Engineer: What surface does the binder cover on this target, a YmgB/AriR family biofilm development regulator from Pantoea?

Target: MQQTLITSEYEMSAFLQAFDERYDDEKRVLSEAVVFLLARSGRASRKAILLYLIAELEGTQDVIRLNVLRSCLELVTRPADYTDN

Starting minibinder: EEEEEEEDEEEIEQIIERLLFKNFRDFLRLLRQGNAKAMKAFIKRLKREIEKVKGHGHREIVRVLRLILRVAKKLFRFFLERERERRRRAAR

Folding the sequences together gives this model.
């Protein structure tokens, strides 16, 4: 089940485990996002993660990182009801 | 009055969340499909929506629509550059 709010590293691990094992690069970026948000405010919502990814995407000039961030956006914006992993 | 303003802010936050998720989901689907014509149309429609809302809507809604537009344009440019590179390699 996809989590909508993360408040601990345990919940972060559960969130990341919901994604297929082929998404290693995406999981690292999402982990960075969640760690940053937890440190800043003690919570990481789906909206906050999306906004973090958008800021990273706007600031990058690296084509490889941009492609990973695009993939992260896809993972975060999927409807929970239609996610078949 | 204050209660009405609080409810308006919550409704706006819900609208913003729906705008963010729906628009990125839709655009990323077009990007995955490689449908350049539809991506271009999406960007044009979003520009028209911003102009329509700009004088009448909440500033936060306009700001979010502009954010979506910026990201969509960047992803579209990335797609176009990738397509040009692919064509150049094929021609060699």
């Amino acid at each position: 089940m996809q989590q909508t709010l993360i408040t601990s590293e345990y919940e972060m691990s559960a969130f990341l485990q919901a994604f297929d094992e082929r998404y290693d690069d995406e999981k690292r970026v999402l982990s960075e996002a969640v760690v940053f948000l937890l440190a800043r405010s003690g919570r990481a919502s789906r909206k906050a993660i999306l906004l973090y990814l958008i800021a990273e995407l706007e600031g990058t000039q690296d084509v490889i990182r941009l492609n990973v961030l695009r993939s992260c956006l896809e993972l975060v914006t999927r409807p929970a009801d239609y996610t078949d992993n | 009055e204050e209660e009405e303003e609080e409810e308006d802010e919550e409704e706006i936050e819900q609208i913003i969340e729906r705008l963010l998720f729906k628009n990125f989901r839709d655009f990323l689907r077009l990007l995955r499909q490689g449908n350049a014509k539809a991506m271009k149309a999406f960007i044009k429609r979003l520009k028209r929506e911003i102009e329509k809302v700009k004088g009448h809507g909440h500033r936060e809604i306009v700001r979010v629509l502009r954010l979506i537009l910026r990201v969509a344009k960047k992803l579209f440019r990335f797609f176009l550059e990738r397509e040009r590179e692919r064509r150049r390699r094929a021609a060699r």

Analyst: It covers a mostly helical face, where the target's Leu50, Ile54, Leu57, Leu66 and Leu73 lie among charged residues such as Arg46, Lys47, Glu58, Arg70 and Glu74. The binder meets it with its first and third helices. All structures and outcomes here are computed by a prediction model, not measured. Each variant is compared with the baseline, the best design so far.

Engineer: What do the binder substitutions Arg25Ile and Phe78Leu do?

Analyst: They are predicted to weaken binding greatly. In the first helix, Arg25 rests against target Pro79, while isoleucine finds no lasting partner. In the third, Leu78 keeps target Leu66 and Asn67 but trades Val63 for Arg70. The salt bridge from binder Arg32 to target Glu74 also disappears. Either substitution could be responsible.

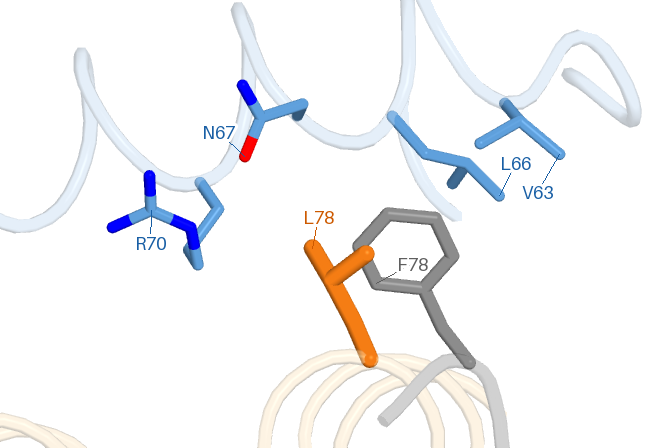
Phe78Leu, with the old side chain in gray, the new one in orange and target Val63, Leu66, Asn67 and Arg70 in blue. Here and below, any dashes link polar atoms that lie close in one sampled model; the text goes by what most predictions agree on, which may be fewer bonds.

Engineer: What about Glu13Asp with Leu20Gln, both in the first helix?

Analyst: Predicted binding is much weaker. Glu13 forms a salt bridge with target Lys47, which the shorter aspartate may be unable to reach. Leu20 only grazes the patch around target Leu50, and polar glutamine makes no stable contact. The binder also shifts, and its Phe21 loses target Arg46, Leu50 and Thr77.

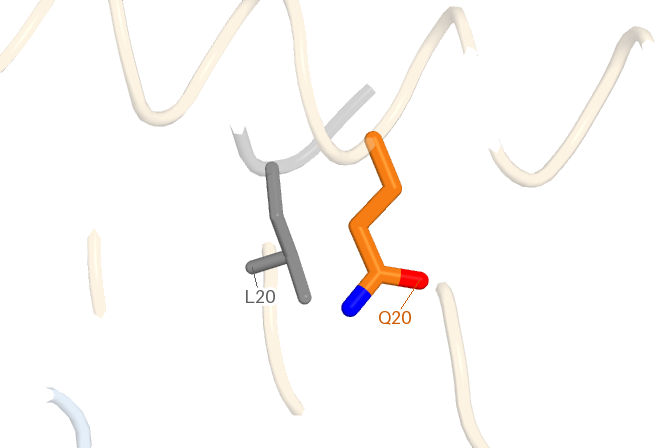
Leu20Gln, with the old binder laid onto the new pose and no target residue near enough to draw.

Engineer: And Leu20Tyr with Leu67Trp?

Analyst: That variant is far less likely to bind, by the model, which cannot place it reliably on the target. Binder Leu67, in the third helix, normally lies against target Ile54, and Leu20 is near it too. Enlarging both may crowd the interface, but there are no dependable contacts to confirm that.

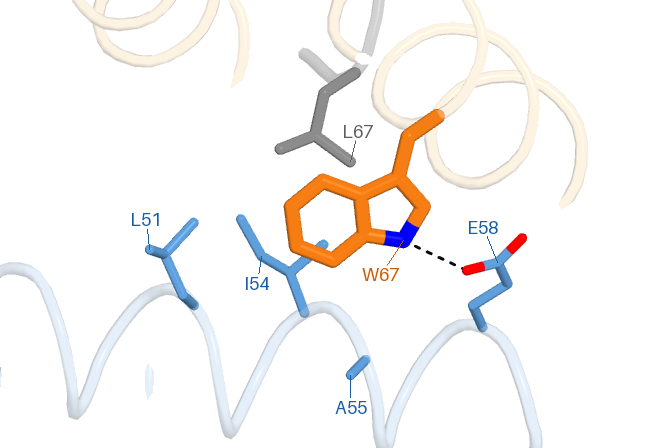
Leu67Trp beside target Leu51, Ile54, Ala55 and Glu58.

Engineer: How do Arg32His and Lys74Met fare?

Analyst: They are predicted to impair binding severely, and the binder's position becomes uncertain. Arg32 normally pairs with target Glu74. Binder Lys74 lays its chain along target Leu57 and Leu66 and hydrogen-bonds to the backbone of Leu57, Glu58 and Thr60, where a helix ends. Methionine lacks the amino group for that, and histidine is mostly uncharged, so both polar anchors are probably compromised.

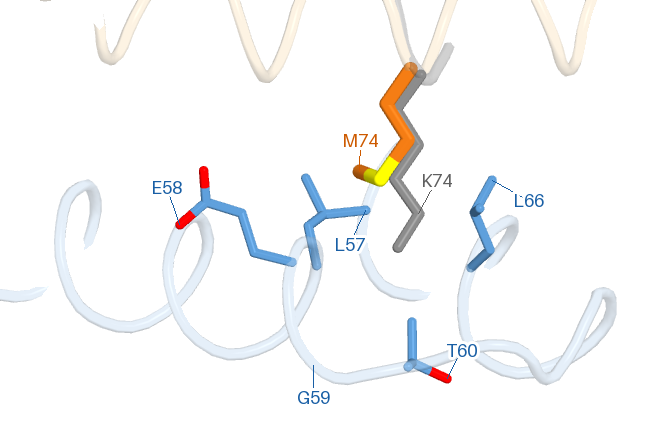
Lys74Met near target Leu57, Glu58, Thr60 and Leu66.

Engineer: What happens with Leu28Phe and Phe78Arg?

Analyst: The pair is predicted to strengthen binding and becomes the baseline. Leu28, in the first helix, touches target Leu73 and Glu74, and the broader phenylalanine adds Arg70. Arg78 keeps target Val63 and Leu66, presumably through its hydrocarbon stem, but gives up Asn67. Binder Leu20, Phe24 and Val71 gain contacts with target Leu50, Thr77 and Ile54, respectively. That suggests a snugger fit, though neither substitution can take sole credit.

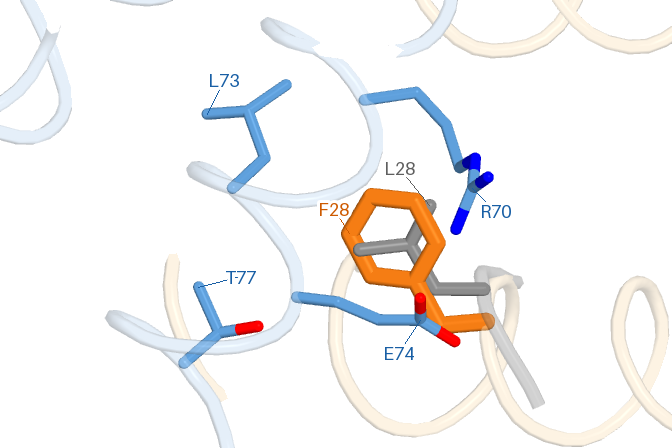
Leu28Phe beside target Arg70, Leu73, Glu74 and Thr77.

Engineer: From there, what do Leu20Phe and Leu75Ala do?

Analyst: Predicted binding is far weaker, with no trustworthy placement. In the baseline, binder Leu20 meets target Leu50, and Leu75, in the third helix, meets target Arg70. Alanine may leave a gap while phenylalanine adds bulk, but the two effects cannot be separated.

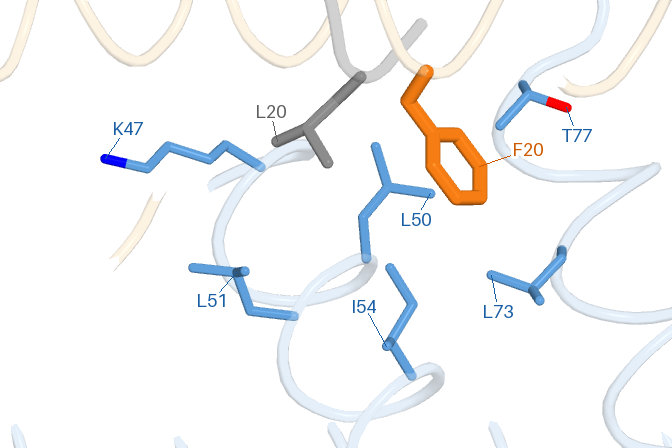
Leu20Phe with target Lys47, Leu50, Leu51 and Ile54 among the residues drawn.

Engineer: Suppose the variant carries Phe24Leu and Phe28Leu?

Analyst: Predicted binding is essentially unchanged, and the baseline stays. Leu24 keeps target Ile54 and exchanges Thr77 for Leu50. Leu28 keeps target Leu73 and Glu74 but loses Arg70. Leucines seem able to cover this hydrophobic stretch, at least as a pair.

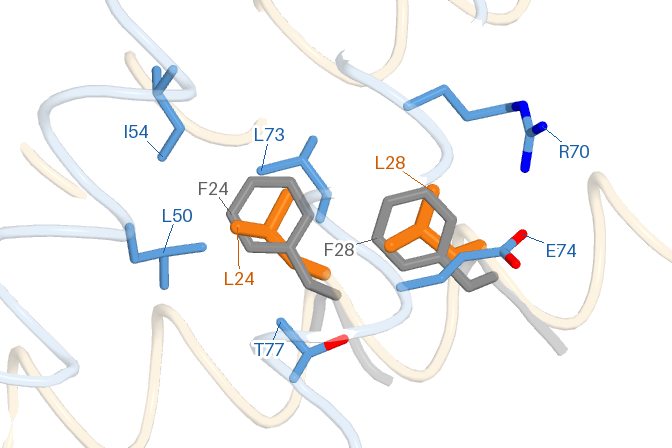
Phe24Leu and Phe28Leu facing target Leu50, Ile54, Arg70, Leu73, Glu74 and Thr77.

Engineer: And Phe24Ile with Leu67Gly?

Analyst: This variant is predicted to bind much more weakly. Ile24 retains target Ile54 and Thr77 and adds Leu50 and Leu73, but Gly67 hardly reaches Ile54, and binder Phe21 loses target Lys47 and Val76. Glycine removes a hydrophobic side chain and tends to destabilize helices, so it is the likelier cause, although isoleucine may contribute.

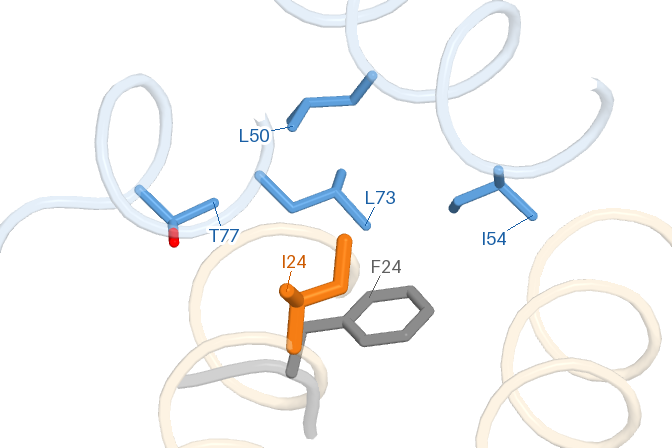
Phe24Ile among target Leu50, Ile54, Leu73 and Thr77.

Engineer: What comes of Phe21Glu and Lys74His?

Analyst: They are predicted to weaken binding sharply. Binder Phe21 spans target Arg46, Lys47, Leu50, Val76 and Thr77, whereas glutamate keeps Thr77 and forms a salt bridge with Arg46. His74 still touches target Leu57 and Leu66 but loses the backbone hydrogen bonds. The new charge pair apparently cannot make up for what is lost.

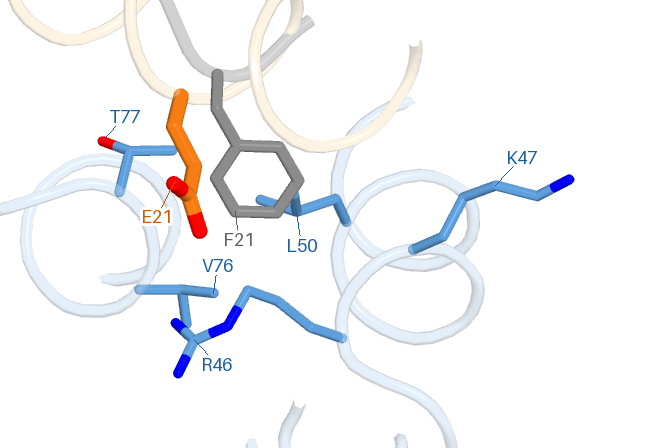
Phe21Glu near target Arg46, Lys47, Leu50, Val76 and Thr77.

Engineer: How about Arg32Asn with Val71Glu?

Analyst: By the model, it is much less likely to bind. Asn32 reduces the salt bridge with target Glu74 to a hydrogen bond. Val71, in the third helix, sits against target Ile54 and Leu57; glutamate loses Leu57 and brings a negative charge near Glu58. Repulsion there may explain why binder Lys74 also loses its hydrogen bonds to the backbone of target Glu58 and Thr60.

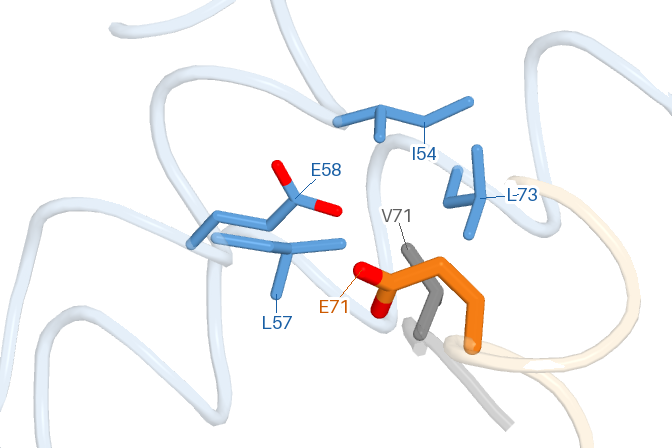
Val71Glu beside target Ile54, Leu57, Glu58 and Leu73.

Engineer: What do Arg70Glu and Lys74Gln do in the binder's third helix?

Analyst: Predicted binding is weaker by a wide margin. Binder Arg70 forms a salt bridge with target Glu58, which glutamate merely brushes. Gln74 keeps its contact and backbone hydrogen bond with target Leu57 but loses Glu58, Thr60 and Leu66. Both substitutions remove positive charge from a spot that appears to favor it, with an acidic side chain and the exposed carbonyls of a helix end.

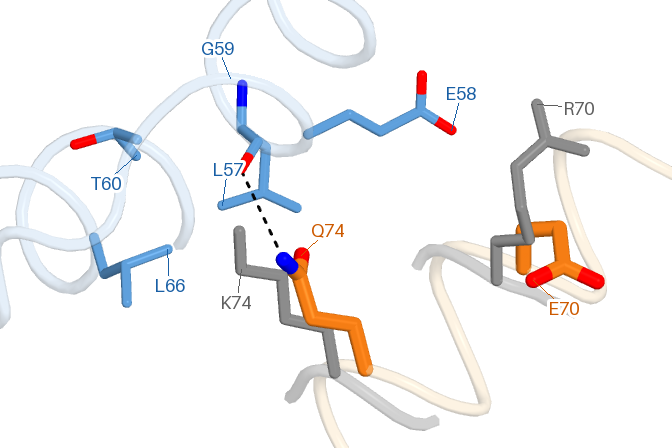
Arg70Glu and Lys74Gln near target Leu57, Glu58, Thr60 and Leu66.

Engineer: And Leu75Arg with Arg78Phe?

Analyst: These are predicted to impair binding heavily, and the model settles on no reliable arrangement. In the baseline, binder Leu75 touches target Arg70, while Arg78 touches target Val63 and Leu66. Since the starting design accommodates Phe78, suspicion falls on Arg75, which could put like charges together.

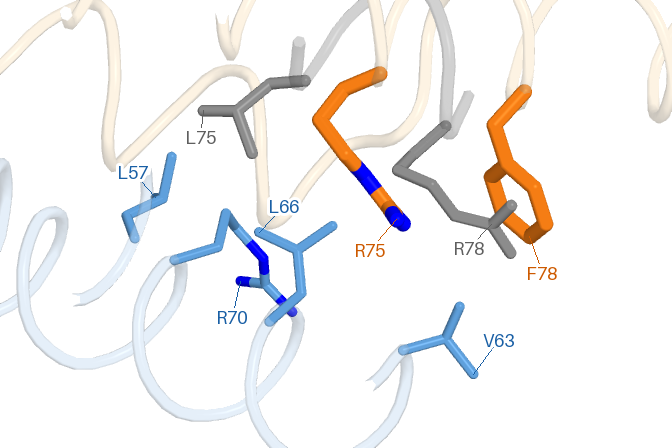
Leu75Arg and Arg78Phe, laid onto the baseline's pose, with target Leu57, Val63, Leu66 and Arg70.

Engineer: What is the effect of Leu31His and Val71Ile?

Analyst: The variant is about as likely to bind, by the model, so the baseline is kept. His31, in the first helix, touches target Arg70 as leucine does. Ile71 retains target Ile54 and Leu57 and extends to Glu58. Binder Arg82 also comes near the like charge of target Arg70. Preserving the existing contacts may be why the pair is tolerated.

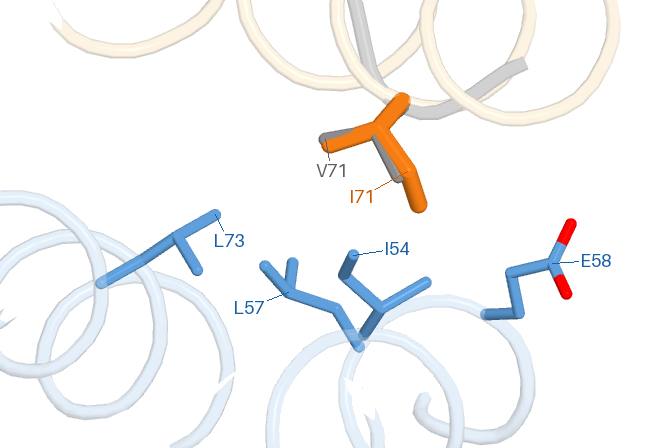
Val71Ile with target Ile54, Leu57, Glu58 and Leu73.

Engineer: How does Phe28Gln with Leu67Met turn out?

Analyst: It is predicted to bind far more weakly. Gln28 keeps target Leu73 and Glu74 but loses Arg70, and Met67 still meets target Ile54. Binder Leu20, Phe21 and Phe24 lose target Leu50, Val76 and Thr77, respectively. Leucine at 28 reaches the same partners as glutamine, so polarity beside target Leu73 may be the problem, though methionine could share the blame.

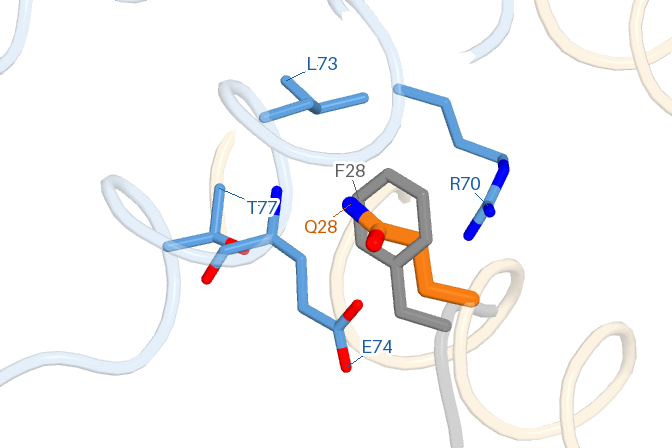
Phe28Gln beside target Arg70, Leu73, Glu74 and Thr77.

Engineer: What about Phe21Lys and Arg70Lys?

Analyst: Predicted binding is much weaker. Of phenylalanine's partners, Lys21 keeps only target Arg46, whose charge it shares. Binder Lys70 preserves the salt bridge with target Glu58, although binder Leu67 loses target Ile54. Repulsion at position 21 is the more obvious explanation, but it is not isolated.

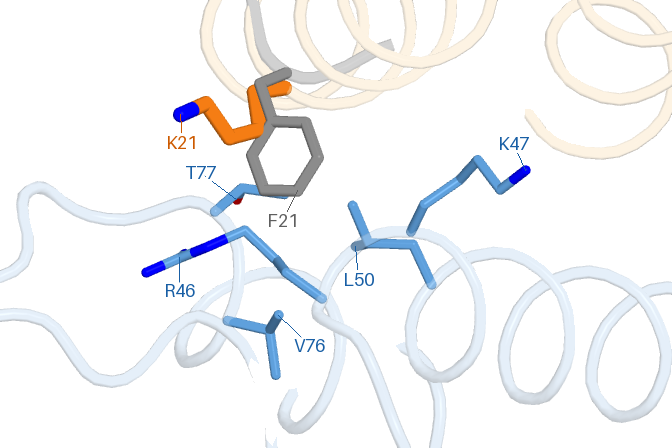
Phe21Lys near target Arg46, Lys47, Leu50, Val76 and Thr77.

Engineer: And Leu20Tyr paired with Phe28Leu?

Analyst: That is predicted to weaken binding. Tyr20 keeps target Leu50 and adds Lys47 and Leu51, while Leu28 again loses target Arg70. Leu28 is tolerated alongside Leu24, which casts some suspicion on the bulky tyrosine, but its added contacts do not explain the decline.

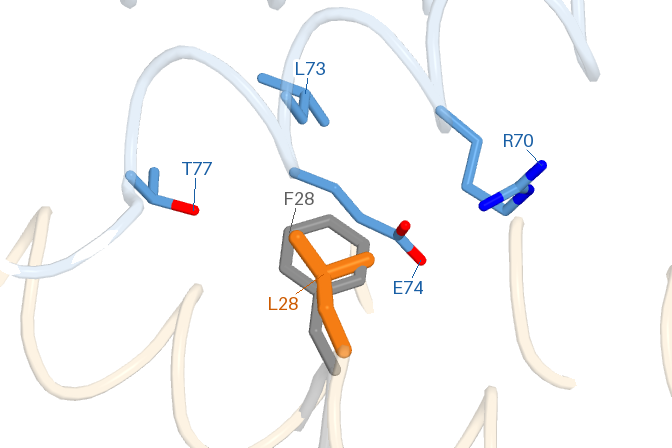
Phe28Leu with target Arg70, Leu73, Glu74 and Thr77.

Engineer: What do Phe21Val and Arg92Gln do?

Analyst: This variant is predicted to bind more tightly and becomes the baseline. Val21 keeps only target Arg46, and position 92, at the binder's tail, has no lasting contact either way. Binder Ile16 now meets target Lys47 and Glu17 forms a salt bridge with target Arg46, although Arg25 nears that same positive charge. A small, uncharged residue at 21 may let the helix settle closer. Ile16 and Glu17 also approach in the weaker Glu21 and Lys21 variants, so proximity alone is not enough, and Gln92 may play a part.

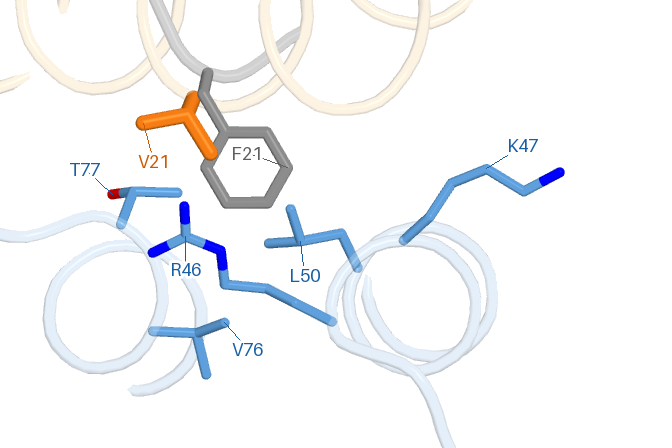
Phe21Val beside target Arg46, Lys47, Leu50, Val76 and Thr77.

Engineer: Which design is best overall?

Analyst: The one carrying Phe21Val, Leu28Phe, Phe78Arg and Arg92Gln. Its predicted binding is stronger than the starting design's, and the model is confident of its interface.

Final minibinder: EEEEEEEDEEEIEQIIERLLVKNFRDFFRLLRQGNAKAMKAFIKRLKREIEKVKGHGHREIVRVLRLILRVAKKLFRRFLERERERRRRAAQ

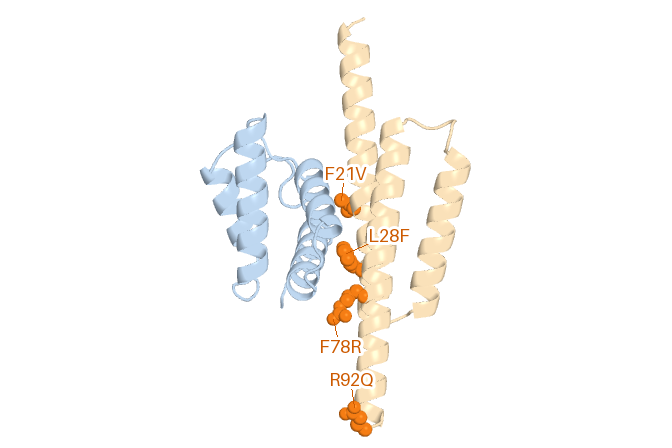
The final complex, with the target in pale blue, the binder in pale orange and the side chains that differ from the start as orange spheres.

Engineer: So what does this target want from a binder?

Analyst: The predictions favor a hydrophobic center with matched charges around it, though paired substitutions leave each position's role an inference. In the center, they favor binder Leu20 against target Leu50, phenylalanine or leucine at 24 and 28 over target Ile54 and Leu73, Leu67 and valine or isoleucine at 71 against target Ile54, and Leu75 by target Leu66 and Arg70.

Around it, they favor binder Glu13 and Glu17 opposite target Lys47 and Arg46, binder Arg32 opposite target Glu74, and binder Arg70 opposite target Glu58. Binder Lys74 hydrogen-bonds to the backbone at the target's helix end, and every variant replacing it is predicted to bind far more weakly. Small, nonpolar valine suits binder position 21, and arginine suits 78, beside target Val63 and Leu66.

The predictions disfavor aromatic bulk at binder position 20, charge at 21, 71 or 75, glutamine at 20 or 28, shrinking 67 or 75 to glycine or alanine, and giving up the salt bridges at the rim.